# Nanobody recognition of UPF0235 protein LVY65_04960

The target was UPF0235 protein LVY65_04960 from Sphingomonas.

Target sequence: MKRPDAGCAIAIRVTTRSSKPGIGDWRKDADGREELEIRVSAAPTDGEANAAVIKLLAKKLGIPRSSIEIVSGESSRHKRIALAIDEAELRTRLS

Starting nanobody, numbered sequentially along the chain: QVQLVQSGGGLVQAGGSLRLSCAASVRLLFAFDTGWYRQAPGKQRELVADISSSGTTNYADSGKGRFTISRDNAKNTVYLQMNRLKPEDTAVYYCHAFLNVFGEFDAWGQGTQVTVSS

Structure prediction before any mutation:
């Protein structure tokens, strides 16, 4: 797989203070747009929850944390994440 | 918050060249669809060129064959190389970055004037 110039973005919905931390399922809204559910045990303090989200994604995807960037929604449970990985590969690794 | 800072515009004689630059505040700009738009006085803003997150380029007919969009992922910068400029290319040029995800998000650069004298 070759994609030094390729990346993707996903939308996520974060649940904080979860007793079952982990990466959940894709959910679709009424318009068919997808949001990945992510649960973290961290408090809703944005710095802690955001760090936990990046750590979980990095681990699940097998990529460095520097390849993951929250680009929107740093203070919201609805976040947009840019990633240095091809979208098809991201979908495969999250399945 | 995504910020886009443009440079490279100015006054140029017909037949000349300019390179526009757009530097982003995000580390992973290549995850965005990015592009250039322009707006001449009294006209609507129109697409000039774009490059997708996968690297696919698209050009409006007005600049096809003369304009080249590119990006430097290490510098988080998108460029528009404009060759064989014509007076009708005179406009304010805007860079644009877009994510087509839930709650669609976009950012615009501040605009740069390009003036092509005959």
């Amino acid at each position: 797989m070759k994609r030094p110039d390729a990346g993707c973005a996903i939308a996520i919905r974060v649940t904080t203070r979860s007793s079952k931390p982990g990466i959940g399922d894709w959910r679709k809204d009424a318009d068919g747009r997808e949001e990945l559910e992510i649960r973290v045990s961290a408090a809703p303090t944005d710095g802690e929850a955001n760090a936990a989200v990046i750590k979980l994604l990095a681990k699940k995807l097998g990529i460095p944390r520097s390849s993951i960037e929250i680009v929107s929604g740093e203070s919201s449970r609805h976040k947009r994440i840019a990633l240095a990985i091809d979208e098809a590969e991201l979908r495969t690794r999250l399945s | 918050q995504v910020q886009l800072v443009q440079s490279g515009g100015g006054l140029v004689q017909a037949g000349g060249s300019l390179r526009l630059s757009c530097a982003a505040s995000v580390r992973l700009l290549f995850a965005f669809d990015t592009g250039w738009y322009r707006q001449a006085p009294g006209k609507q803003r129109e697409l000039v060129a774009d490059i997708s997150s996968s690297g696919t380029t698209n050009y409006a007919d007005s600049g096809k064959g003369r304009f080249t969009i590119s990006r430097d992922n290490a510098k988080n910068t998108v460029y528009l190389q404009m060759n064989r400029l014509k007076p009708e290319d005179t406009a304010v040029y805007y860079c644009h970055a877009f994510l087509n995800v839930f709650g669609e998000f976009d950012a615009w650069g501040q605009g740069t004037q390009v003036t092509v004298s005959s």

All structures and binding effects described here were predicted by computation, and none was measured.

## CDR1 and the target's strands

The first step made the swap R27K, and this variant was predicted to bind less tightly than the starting design, which remained the template. In the binder's CDR1 loop, R27 had hydrogen-bonded to the backbone of target S66 and I68 and rested against S66 and E69. Lysine kept only the packing and backbone bond with E69. Positive charge alone was apparently no substitute for arginine's broad guanidinium group, which can reach several acceptors at once.

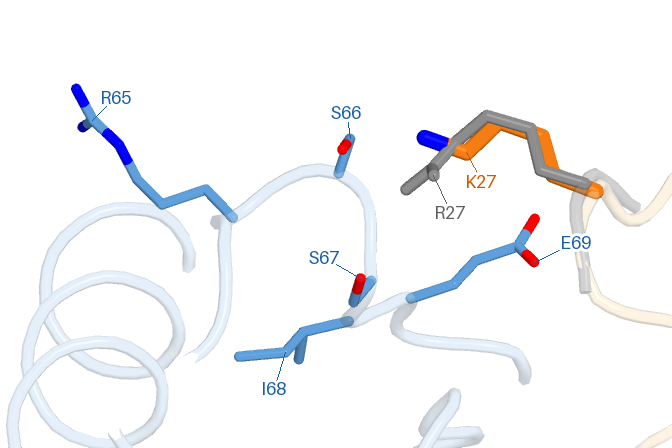
R27K beside target S66, I68 and E69, with the old side chain in gray, the new one in orange and target residues in blue. These views use one predicted model apiece and draw its polar contacts as dashes; some don't hold up in repeat predictions, and the text doesn't count them.

With L28W and F105P, the binder's predicted hold loosened sharply. L28 had nestled among target S67, I68, E69, A82 and L83, while F105 in CDR3 had covered target S72 and R80. The variant could not be placed reliably. Tryptophan may have been too bulky, or proline may have distorted CDR3.

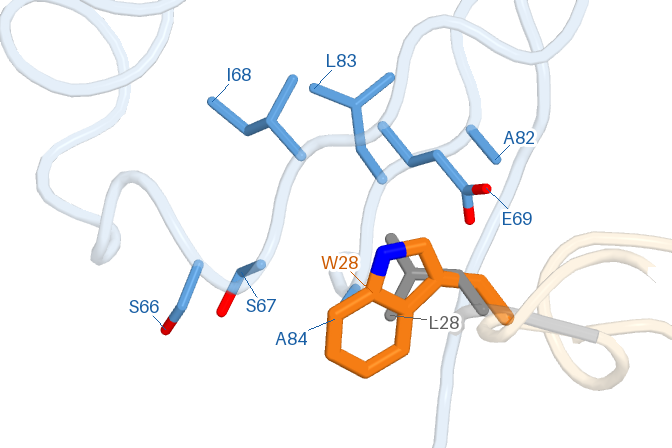
L28W among target S67, I68, E69, A82 and L83.

Predicted binding with A31S and F32L worsened greatly. A31 had sat against target G7 and A82, and F32 against target V71. Serine brought a hydroxyl to a small nonpolar contact and leucine removed an aromatic face, but without a dependable model of the complex, neither could be singled out.

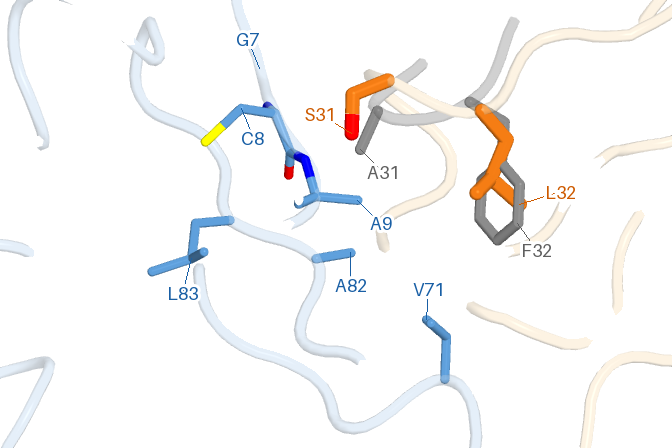
A31S and F32L near target G7, V71 and A82.

Under L28G and F30L, computed binding was severely impaired. Glycine removed the side chain that had bridged the target strands carrying I68 and A82, and leucine replaced the ring that had lain over target A6, G7 and A84. No trustworthy bound arrangement emerged, so lost packing and a more flexible loop were only plausible causes.

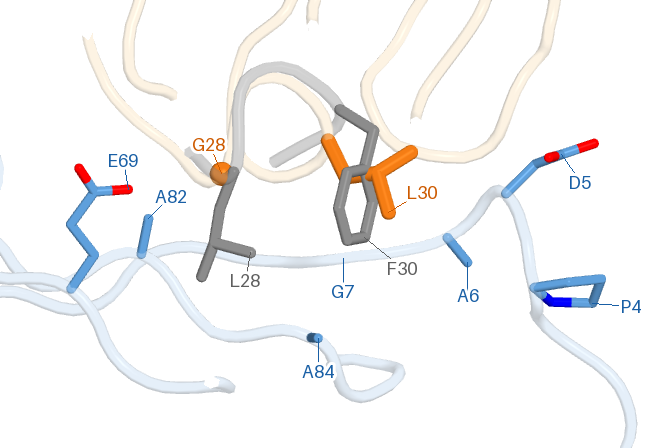
L28G and F30L, with the variant overlaid on the template's pose, near target A6, G7, E69 and A84.

After A31P and F32Y, modelled binding was much reduced. The template's contacts at these positions, with target G7, A82 and V71, could not be followed into the variant, whose placement was uncertain. Proline restricts the backbone and tyrosine adds a polar tip, and either might have disturbed the fit of CDR1.

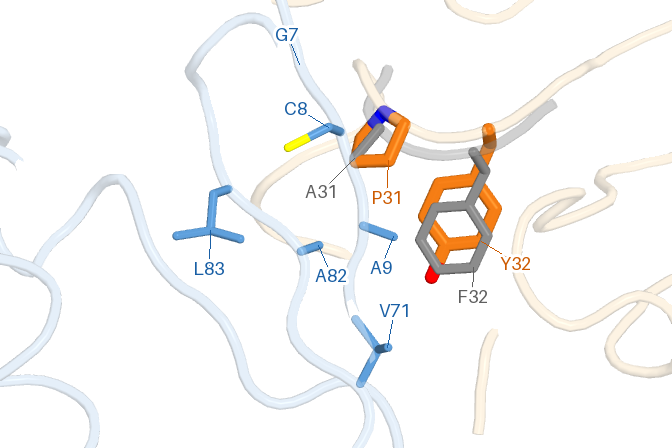
A31P and F32Y beside target G7, V71 and A82.

The variant carrying L28Q and G103N was predicted to bind far less tightly than the template. Glutamine put an amide where leucine had met target I68, A82 and L83. Asparagine replaced a flexible CDR3 glycine whose backbone had hydrogen-bonded to target R80. The complex was too uncertain to show which swap mattered, and the starting design stayed the template.

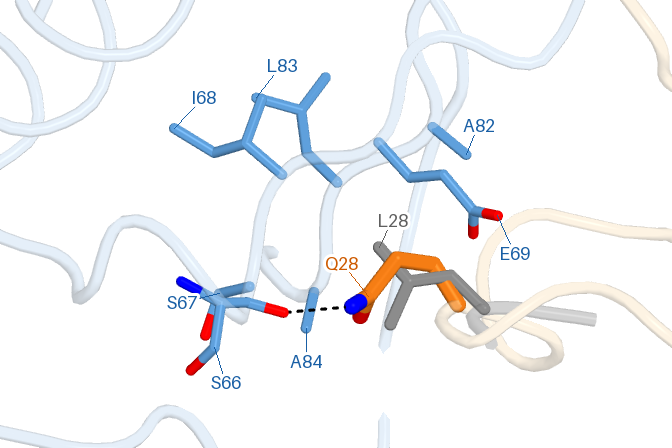
L28Q with target I68, E69, A82 and L83.

With R27H, the computed hold on the target loosened. Like lysine, histidine preserved the backbone bond and packing with target E69 but lost the hydrogen bonds to the backbone of S66 and I68. The same loss from different replacements suggested that arginine's reach and arrangement of donors were what suited this site.

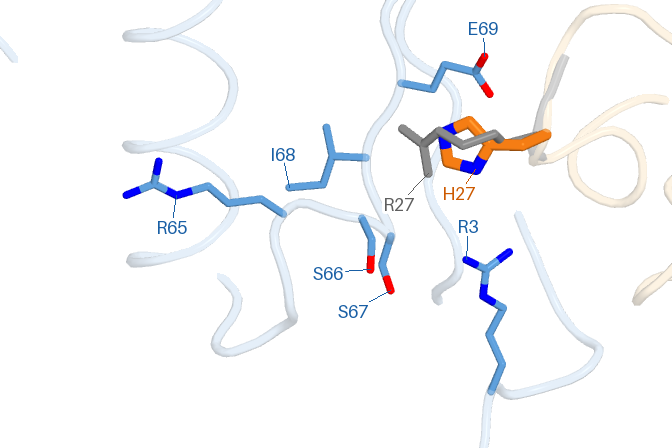
R27H next to target S66, I68 and E69.

## CDR3 beside target R33 and R80

Predicted binding with E104G improved, and this variant became the template. E104 had packed against target R33 and formed a salt bridge with it. Glycine gave up both and hydrogen-bonded through its backbone to target R80, while binder G103 lost its own bond to R80 and binder F102 gained contact with target E34. An exposed salt bridge often contributes little because water competes for both charges, so freedom for the loop to settle may have been worth more.

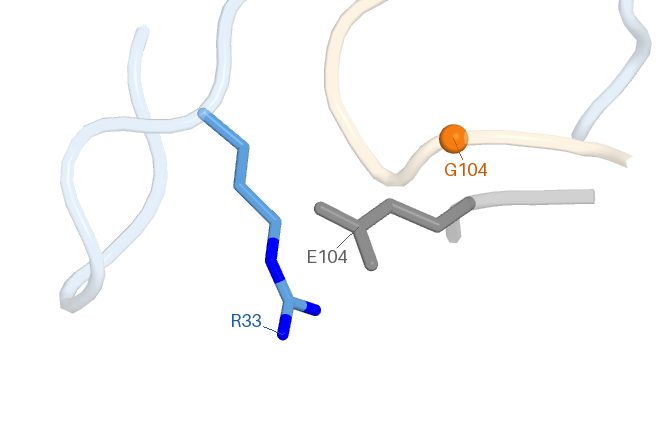
E104G beside target R33.

Under A31V and F105Y, modelled binding was improved, and both swaps joined E104G in the template. V31 touched target G7, C8 and A82, as alanine had in the preceding template, and Y105 kept the ring's contacts with target S72 and R80. Binder F102 also picked up packing against target A11. Valine may have filled its site more fully, or tyrosine may have suited its polar neighbours better, but this step did not separate the two.

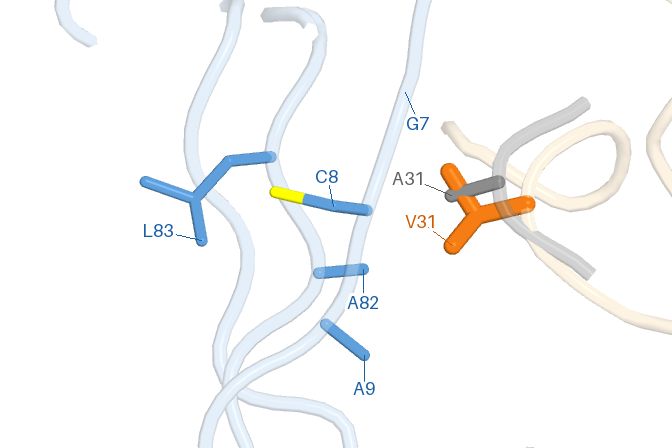
A31V against target G7, C8 and A82.

## The target's N-terminal loop and the CDR1 contacts

After F30H and G103Q, predicted binding fell steeply. F30 had spread across target D5, A6, G7 and A84. Histidine kept D5 and hydrogen-bonded to the backbone of A6, but no longer covered G7 or A84. Binder position 103 merely traded a glancing contact with target R33 for one with R80. The contacts pointed to lost packing at position 30, although removing a glycine could also have strained CDR3.

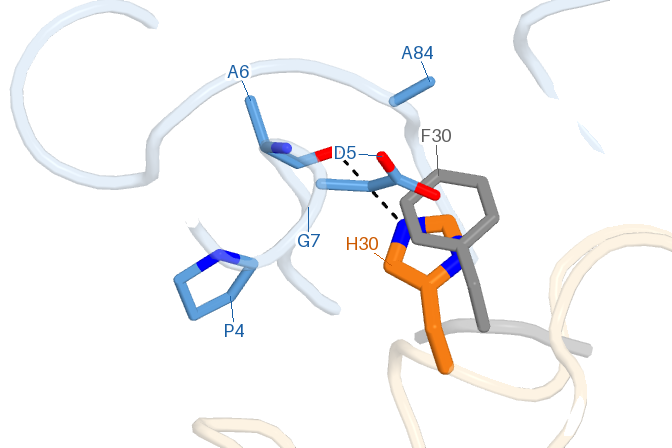
F30H near target D5, A6, G7 and A84.

The R27I and L28V variant was expected to bind far less tightly than the template. I27 lost arginine's hydrogen bonds and settled against target S67, I68, E69 and L83, much of the site that L28 had occupied. V28 was left with no lasting contact, and neither residue kept its backbone bond to target E69. The loop seemed to have slipped out of register, and a new contact between binder Q1 and target E74 did not compensate.

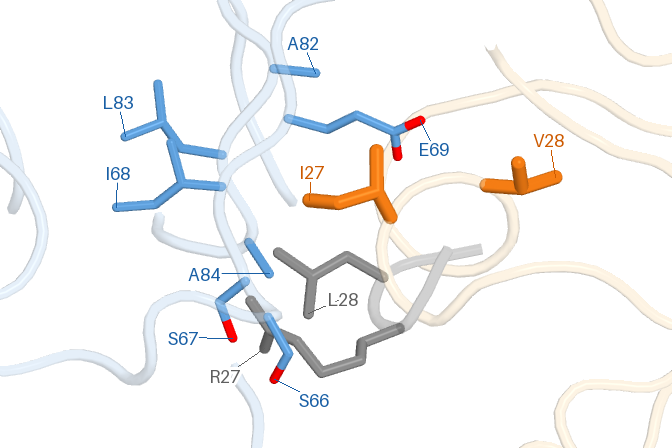
R27I and L28V, with the template overlaid on the new pose, beside target S67, I68, E69 and L83.

With V31E and F32M, the modelled hold weakened greatly. V31 had fitted against target G7, C8 and A82, and F32 against target V71. No reliable complex was obtained. Burying a carboxylate in that small, uncharged site would probably be costly, and flexible methionine might be a poor replacement for a rigid ring.

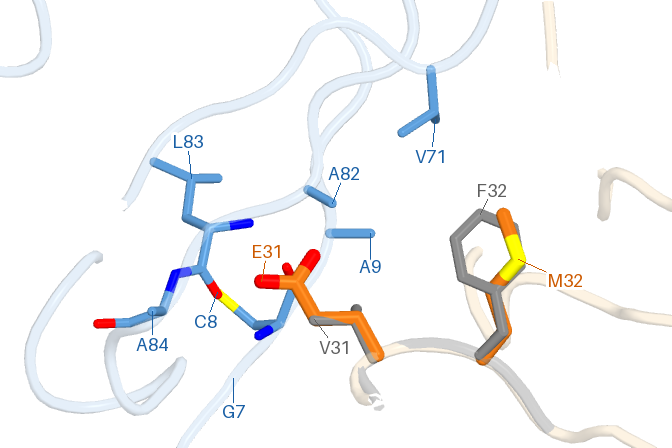
V31E and F32M, with the variant overlaid on the template's pose, near target G7, C8, V71 and A82.

Computed binding with V31P alone worsened greatly. Proline touched the same target residues as valine, G7, C8 and A82, so the contacts did not explain the result. Its constrained backbone and missing amide hydrogen may have been at fault, which would also fit the earlier step containing A31P.

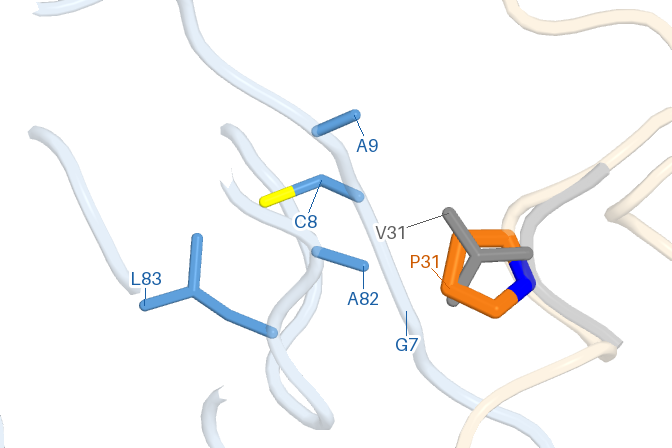
V31P beside target G7, C8 and A82.

## The CDR3 tip and its flanks

Under N100K and F102P, predicted binding was improved, and both swaps entered the template alongside A31V, E104G and F105Y. N100 had made no persistent contact, and K100 only grazed target A9. F102 had lain against target A11, R33, E34 and E35, with a backbone bond to R80, whereas proline kept just the packing on R33. The smaller footprint did not account for the gain. Proline may have preorganized the turn, or lysine may have helped through its charge.

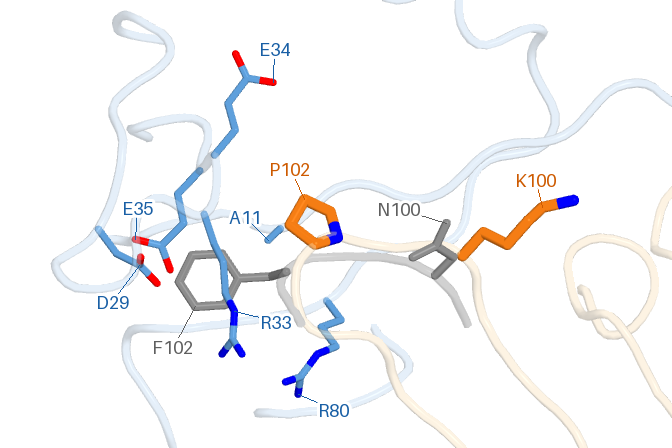
F102P and N100K with target A11, R33, E34, E35 and R80.

After P102I and Y105F, computed binding was much reduced. Isoleucine extended proline's contact with target R33 to A11, E34 and E35 and restored the backbone bond to R80. F105 met target S72 and R80 as tyrosine had. Nothing in these contacts explained the loss, which may have come from a β-branched residue in the turn, with a possible share from the missing hydroxyl.

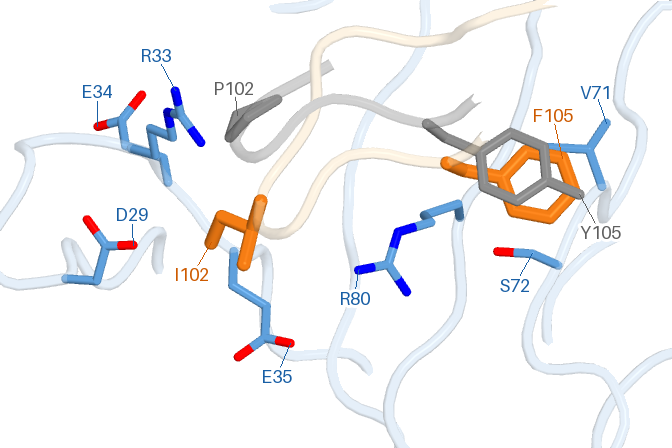
P102I and Y105F near target R33, E34, E35, S72 and R80.

The P102G and G104S variant was predicted to bind about as tightly as the template, which was retained. G102 gave up proline's packing on target R33, but the backbones of binder V101, G102 and G103 gained hydrogen bonds to target R80, and binder V31 reached target A9. S104 only brushed R80, like the glycine before it. The new backbone bonds may have offset the loss of proline's rigidity.

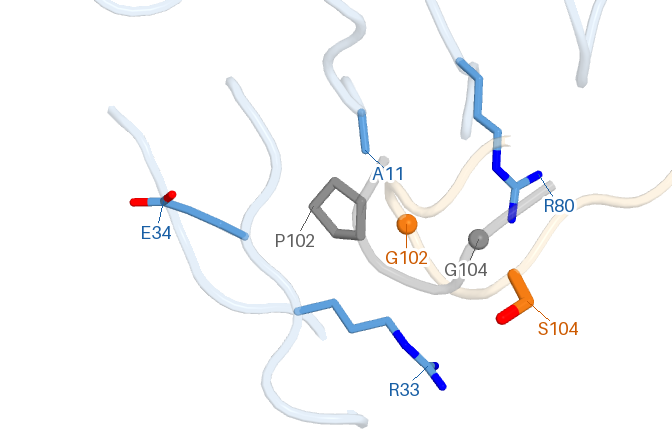
P102G and G104S beside target A11, R33 and R80.

With G104E and Y105E, the predicted hold loosened. Where glycine had scarcely met target R80, E104 formed a salt bridge with it and a hydrogen bond to target S72. E105, however, lost the ring's packing against those same residues and found no stable partner. Polar bonds seemed a poor exchange for aromatic packing, and glutamate at 104 had already fared worse than glycine when compared alone.

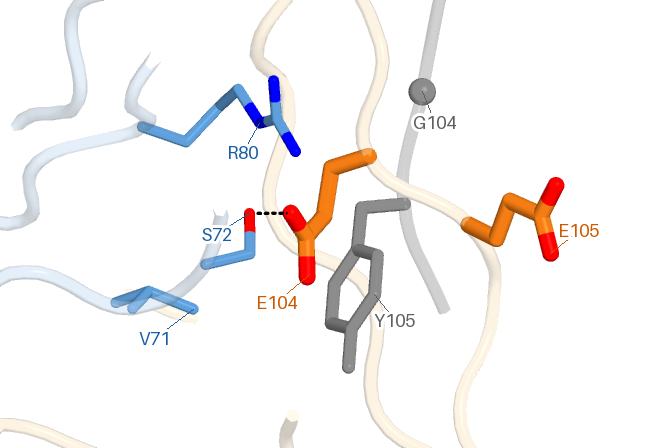
G104E and Y105E, with the template overlaid on the new pose, near target V71, S72 and R80.

## The strand at target E69 and the patch around target R33

Modelled binding with R27P worsened sharply. Arginine's bonds to target S66, I68 and E69 vanished, and the binder shifted. Binder L28 lost its backbone bond to target E69, binder V26 its packing on target V71, and binder Q1 its backbone bond to target E74. Proline has neither a donor side chain nor an amide hydrogen, which probably explained why it cost more than lysine or histidine, both of which had preserved the backbone pairing.

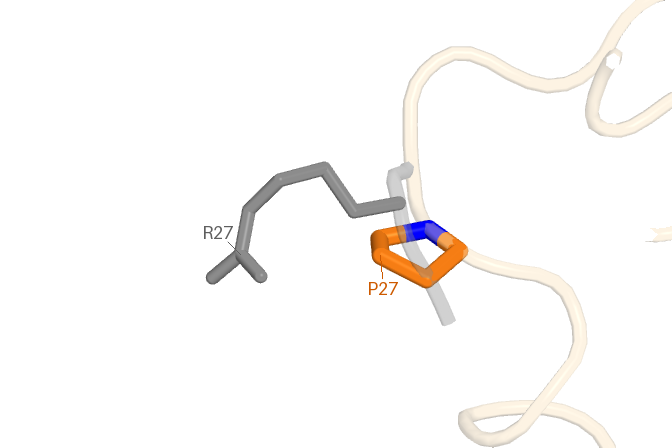
R27P, with the template overlaid on the new pose.

Under P102F and Y105F, predicted binding was impaired, and the template was kept. F102 added target A11, D29, E34 and E35 to proline's contact with R33. Binder F102 and V101 gained backbone bonds to target R80, binder V2 reached target V71, and F105 stayed on target S72 and R80. Once more, broader contact did not explain the outcome. Since the P102I step had also carried Y105F, phenylalanine appeared better tolerated than isoleucine at 102, but the hydroxyl's own contribution remained unresolved.

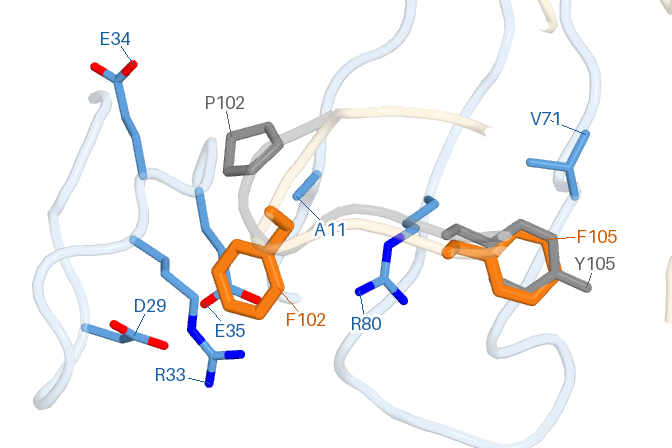
P102F and Y105F with target A11, D29, R33, E34, E35 and R80.

## The interface as a whole

The best design carried A31V, N100K, F102P, E104G and F105Y. It was predicted to bind far better than the starting nanobody, and its interface was modelled with confidence.

Final sequence: QVQLVQSGGGLVQAGGSLRLSCAASVRLLFVFDTGWYRQAPGKQRELVADISSSGTTNYADSGKGRFTISRDNAKNTVYLQMNRLKPEDTAVYYCHAFLKVPGGYDAWGQGTQVTVSS

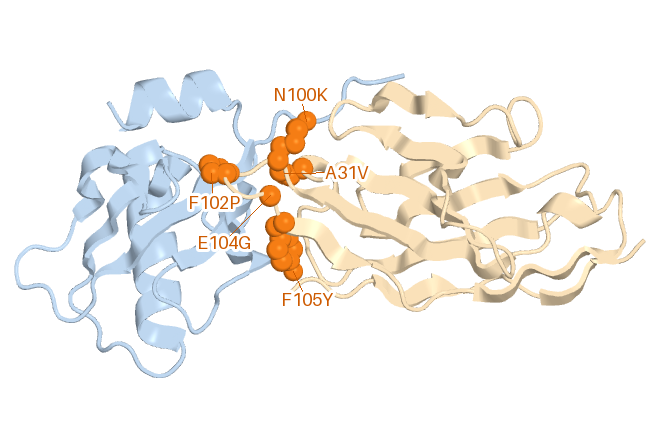
The whole final complex, with the target in pale blue, the binder in pale orange and side chains that differ from the start as orange spheres.

The predictions favored a CDR1 paired through the backbones of R27 and L28 with target E69, with arginine also bonding to the backbone of target S66 and I68. Around this anchor they favored closely fitted nonpolar side chains: L28 against target I68, A82 and L83, F30 over the target's N-terminal loop, a compact V31 by target G7 and C8, and F32 on target V71. Every variant altered at 28, 30 or 32 fared far worse, though always with a second swap present. Binder V26, L99 and V101 supplied further packing and were never varied.

In CDR3, the predictions favored glycine at 104 and an aromatic ring at 105 against target S72 and R80. Proline at 102 did well with K100, and glycine there did about as well when paired with S104. They argued against replacing R27, placing proline at 27 or 31, putting polar groups into CDR1's nonpolar contacts, or pursuing salt bridges and extra bulk in CDR3, where added contacts were an unreliable guide to predicted affinity.